Client: The target is uracil phosphoribosyltransferase from Ceramiales.

Target sequence: MTLNIYTISHPIIQFLASSIINQNTEQNVYEKNCQYIGLLFIYEVLRKYTKIEELYIKKMYSTKNFYLINLQTKFYIFTDLSKNYKMVTEIKILLPNIEIIHIEYRNNDTMNKNTENNIKHIKIKYSNIKIFILDEIVNNEQIIKIIKYLETQTKISLNNIILACIACYDDILHKLDNIYPQLKVYTTKIVYRHKQINNN

Starting minibinder: GKLSKKEKEKKRKENKKEIEELKKEIYRLFMELKDGKDVKYAEADMEILRKNVPRMMLESAVRMLRKHAARLRALLKKHEAEKKRRKN

Consultant: All structures and binding outcomes here are computational predictions, and none has been measured.

Client: What do the binder changes Y41P, D45L and H68L do?

Consultant: Together they are expected to enhance affinity, and they give us the working design. In binder helix 2, P41 gives up tyrosine's hydrogen bond to target E90 but stays against I93. L45 trades a hydrogen bond to target Y85 for packing against Y85 and T89, while L68 in helix 3 still meets Y85. Nonpolar neighbors may suit that aromatic ring, though no change can be credited alone.

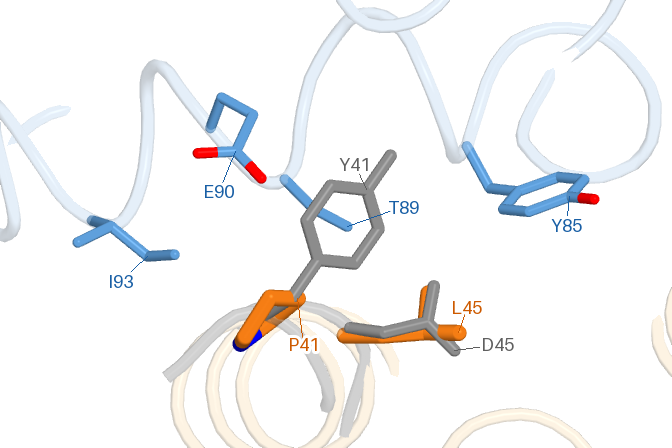
Y41P and D45L near target Y85, T89, E90 and I93, with old side chains gray, new ones orange and target residues blue. Throughout, dashed lines are the polar contacts of just the one model drawn; some don't hold up in repeat predictions, and the text doesn't count them.

Client: What about A44L, N52W and S60N?

Consultant: Predicted affinity decreases. L44 loses target T89, and N60 gains a hydrogen bond to target E104. N52 hydrogen-bonds to the target backbone at I100 and H102; tryptophan covers more surface but drops the H102 bond, which may be the cost.

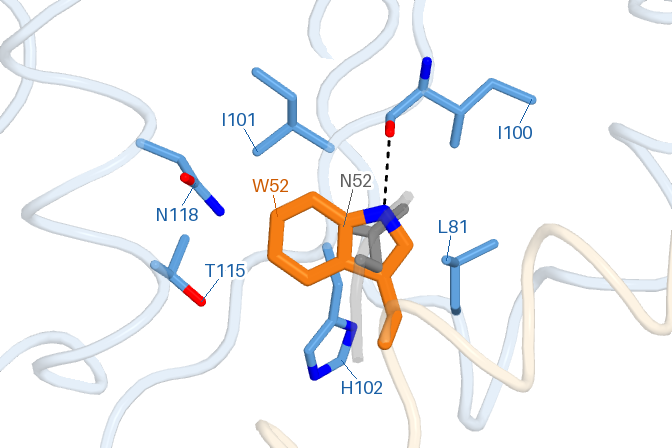
N52W beside target L81, I100, I101, H102 and N118.

Client: And I48D with M56T?

Consultant: The calculation strongly disfavors them and cannot place the binder reliably. Beforehand, I48 rests against target L81, K92 and I100, and the binder's loop residue M56 against target H102. Burying a charge or shortening the methionine could each do harm.

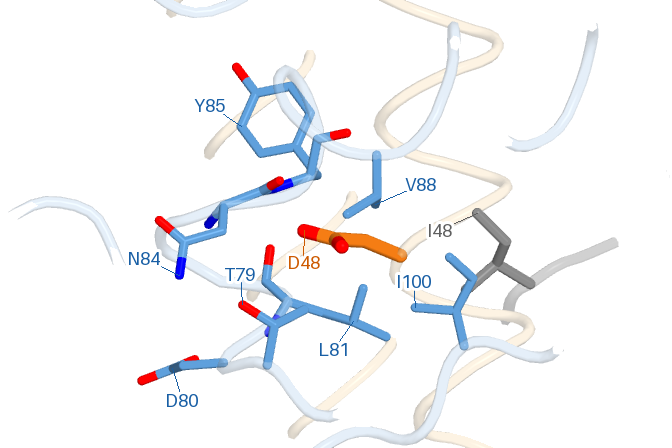
I48D overlaid on the earlier pose, near target L81, Y85, V88 and I100.

Client: How does K78F fare?

Consultant: Predicted affinity is essentially unchanged, so K78 stays. Either side chain lies against target Q27 from helix 3, and the ring seems to add nothing.

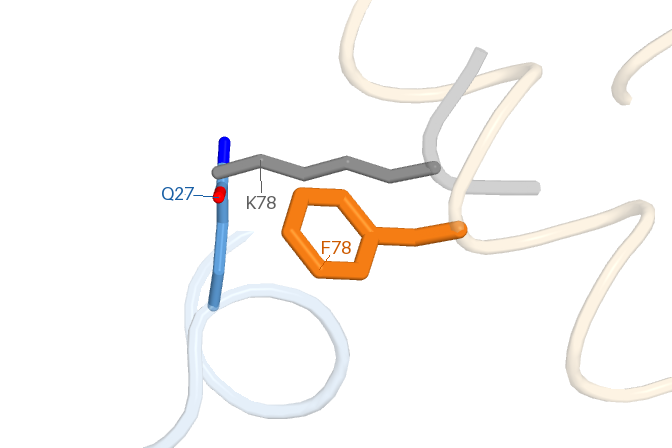
K78F beside target Q27.

Client: What happens with R71Y?

Consultant: The predicted effect is strongly negative. Arginine reaches from helix 3 to hydrogen-bond with the backbone of target S82, whereas tyrosine only grazes target Q35 and Y85. That long, flexible donor probably matters.

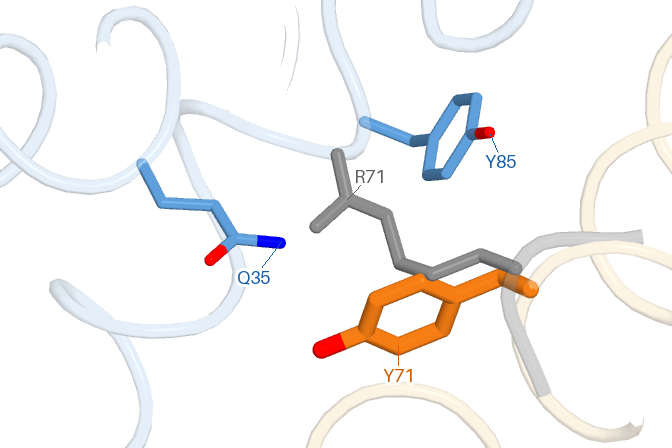
R71Y near target Q35 and Y85.

Client: Suppose the step is L49K with N52G?

Consultant: That is expected to reduce affinity greatly, and no dependable pose emerges. Glycine lacks the amide that bonds to the target backbone, and lysine puts a charge where leucine brushed target L81. Either could be responsible.

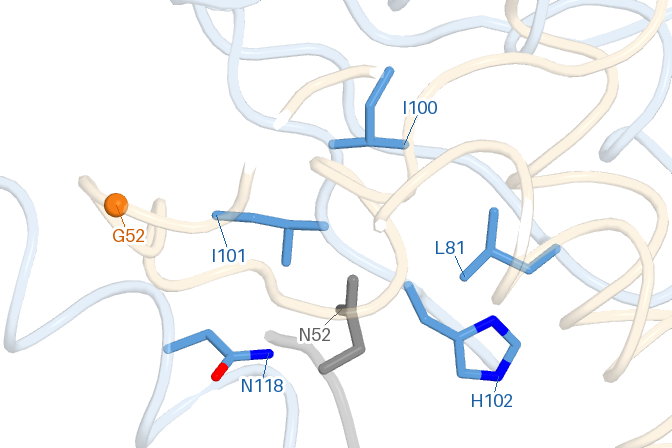
N52G overlaid on the earlier pose, near target I100, I101 and H102.

Client: How about R63L together with K78F?

Consultant: The predicted effect is neutral, and neither is kept. F78 again meets target Q27. In helix 3, L63 gives up a salt bridge to target E104 but also removes a positive charge near target R106, so the effects may cancel.

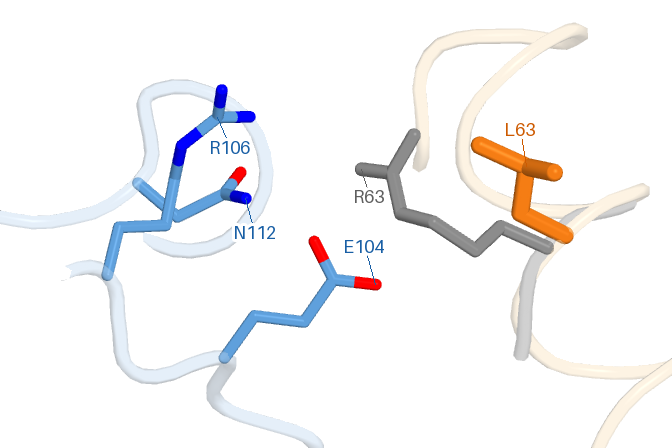
R63L near target E104, R106 and N112.

Client: And R63K?

Consultant: The calculation has no real preference, so R63 remains. Lysine keeps the charge without any lasting target contact, suggesting that arginine's salt bridge brings little net benefit.

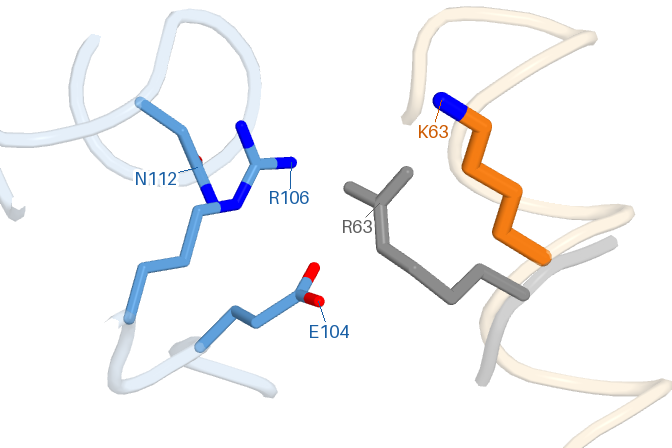
R63K near target E104, R106 and N112.

Client: What does S60W do?

Consultant: Predicted affinity decreases sharply. This helix 3 serine hardly reaches target N114, while tryptophan lies against target S82 and R106 and hydrogen-bonds to E104. Those added contacts don't explain the loss; perhaps the bulk disturbs how the helix sits.

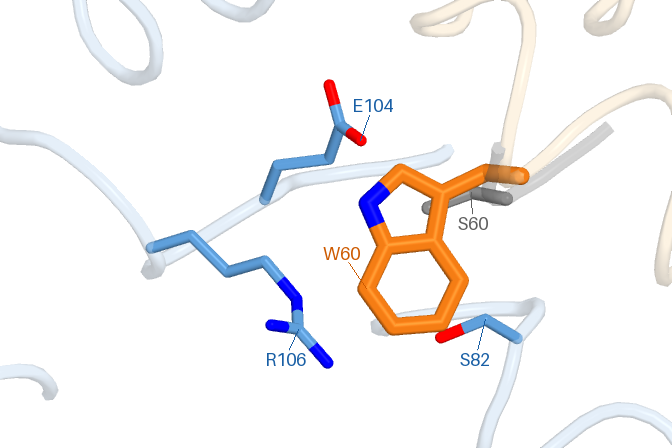
S60W beside target S82, E104 and R106.

Client: And L49W?

Consultant: It is strongly disfavored by the calculation. Tryptophan presses against target L81, which the helix 2 leucine only skimmed. Crowding is possible, but the contacts alone give no reason.

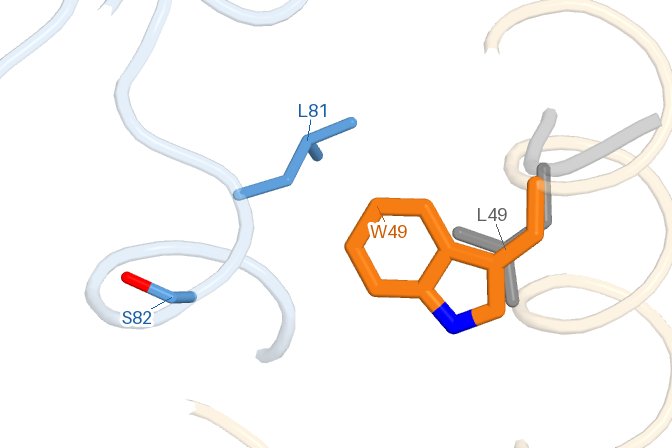
L49W beside target L81 and S82.

Client: What comes of I48L with M56G?

Consultant: The predicted effect is large and negative, leaving the pose uncertain. Leucine preserves the nonpolar character facing target L81 and I100, so suspicion falls more on glycine, which removes the side chain that met target H102. This step doesn't separate them.

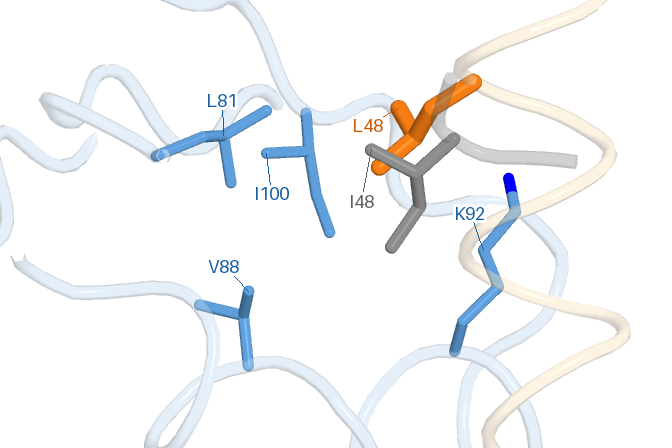
I48L among target L81, V88, K92 and I100.

Client: What about K34H?

Consultant: It is favored by the calculation and joins the working design. The helix 1 lysine just brushed target Q35, and histidine holds no steady contact. Elsewhere, binder M64 gains target L81, but that also occurs in disfavored steps, so the cause is unclear.

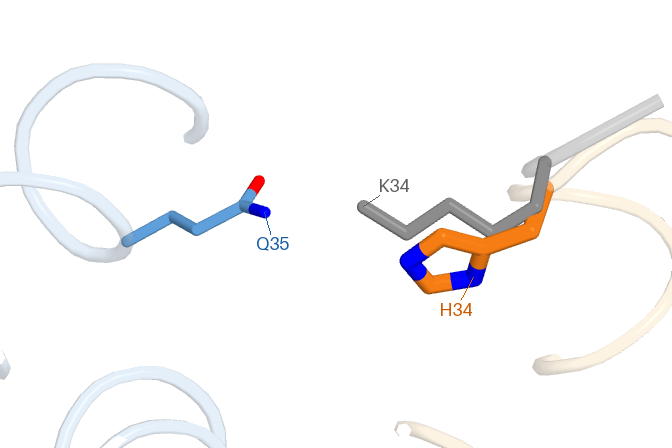
K34H near target Q35.

Client: How do M56Y and M64F fare?

Consultant: They are expected to reduce affinity severely, with no trustworthy pose. Both methionines lay against target H102, and M64, in helix 3, also against target L81. Rigid rings may not fit where flexible chains did.

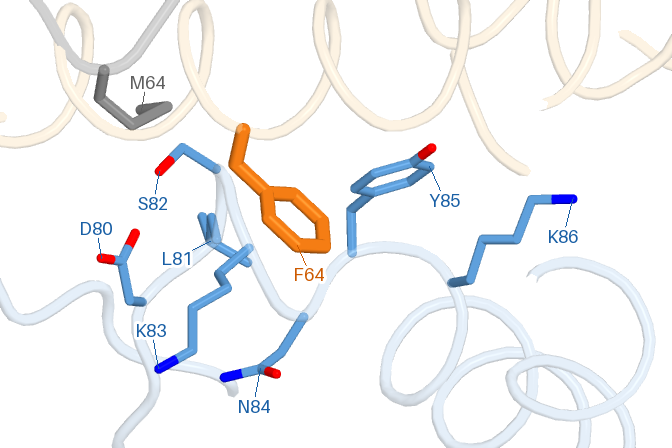
M64F overlaid on the earlier pose, near target L81, S82 and Y85.

Client: And I48A, K67L and L75H together?

Consultant: Predicted affinity holds about level, and they are not adopted. A48 keeps target L81 and I100 but loses V88, T89 and K92. In helix 3, L67 still meets target S82, and H75 adds target K86 to the E31 contact. Binder F30 and K40 pick up target T89 and I93, respectively, possibly compensating for the smaller alanine.

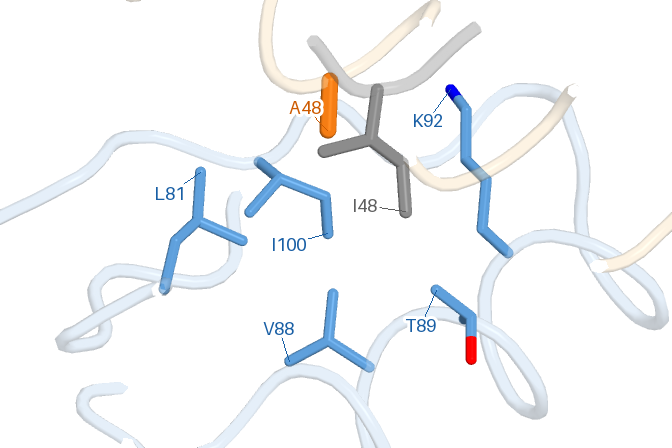
I48A among target L81, V88, T89, K92 and I100.

Client: What do L33I and L75A do?

Consultant: Predicted affinity increases, and both enter the working design. Position 33 in helix 1, previously out of contact, now grazes target N28 and E31, while position 75 shifts from target E31 to Q27. Binder H34 now meets target E31, and binder D38 forms a salt bridge with target K32, though some packing on target T89 and L81 goes. The pair may let this edge settle closer.

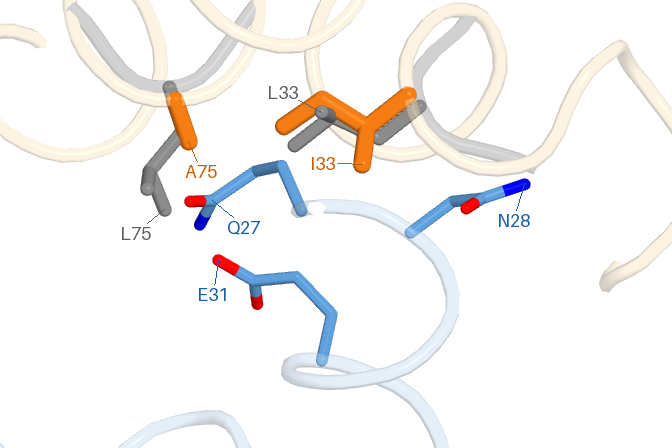
L75A and L33I near target Q27, N28 and E31.

Client: What about F30I, I33N and R63S?

Consultant: The predicted effect is negative. All three positions lose their target contacts: F30 with Y85, I33 with N28 and E31, and R63 with E104 and R106. Binder D38's salt bridge disappears too. Since other replacements of R63 are neutral, the helix 1 changes are likelier culprits.

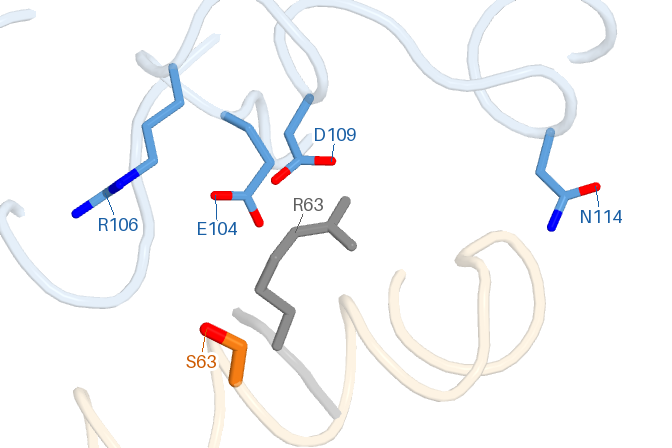
R63S near target E104 and R106.

Client: How does A44T do?

Consultant: Expected affinity is about the same, so alanine stays. Threonine meets the same target residues, T89, K92 and I93, and its hydroxyl finds no evident partner.

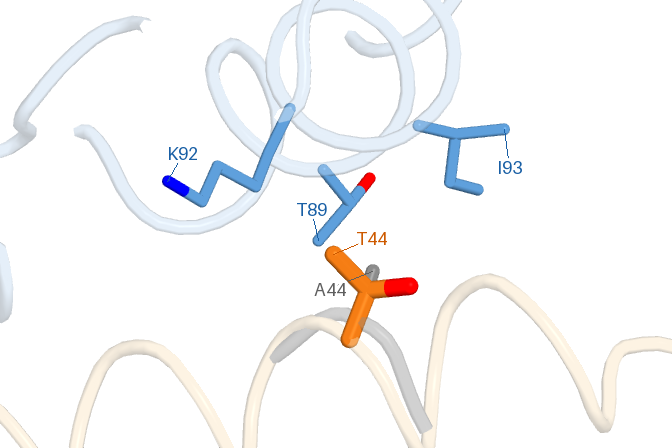
A44T beside target T89, K92 and I93.

Client: And M56I?

Consultant: Predicted affinity decreases steeply, and the binder has no reliable placement. Methionine lay against target H102 and N114. Isoleucine is also nonpolar but shorter and branched, so reach and flexibility probably matter, consistent with the steps containing threonine, glycine or tyrosine here.

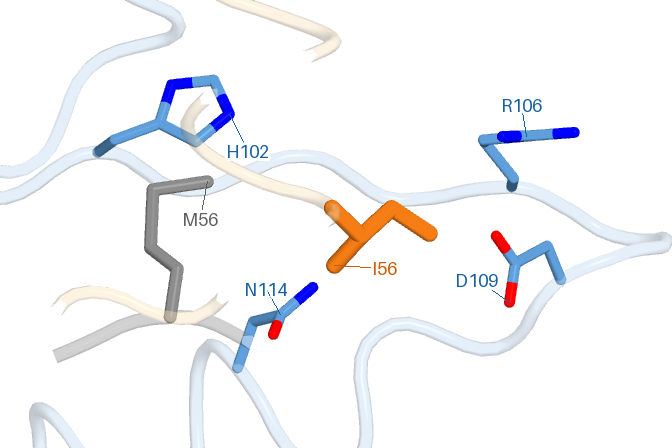
M56I overlaid on the earlier pose, near target H102 and N114.

Client: Which design comes out best overall?

Consultant: The one carrying L33I, K34H, Y41P, D45L, H68L and L75A. The calculation strongly favors it over the start and is confident of its interface.

Final sequence: GKLSKKEKEKKRKENKKEIEELKKEIYRLFMEIHDGKDVKPAEALMEILRKNVPRMMLESAVRMLRKLAARLRAALKKHEAEKKRRKN

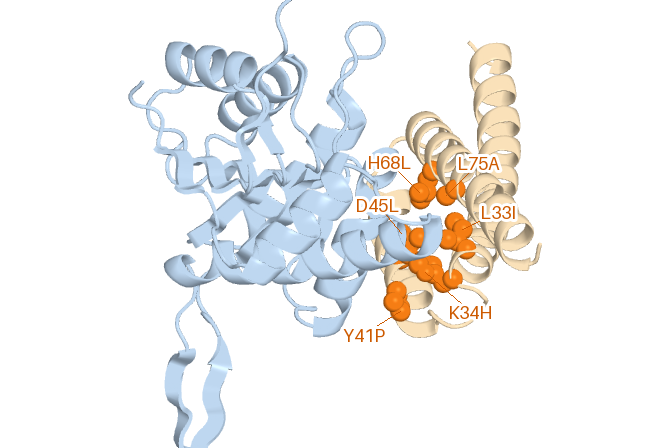
The whole final complex, with the target pale blue, the binder pale orange and side chains that differ from the start as orange spheres.

Client: So what does this target want from a binder?

Consultant: The predictions favor nonpolar cover across the target surface around L81, Y85, T89 and I93, supplied by binder F30, P41, A44, L45, I48 and L68. Position 44 tolerates threonine, and 48 tolerates alanine in one combination.

Beside that patch, they favor flexible methionine at binder position 56 against target H102, and side chains that hydrogen-bond to the target backbone: R71 to S82 and, less certainly, N52 to I100 and H102. At the edge, they favor binder H34 and the pairing of I33 with a small A75, alongside D38's salt bridge to target K32. Binder positions 63 and 78 appear permissive.

They argue against replacing M56, giving up those backbone bonds, or putting tryptophan at binder position 49 or 60, where extra contact comes with much lower predicted affinity.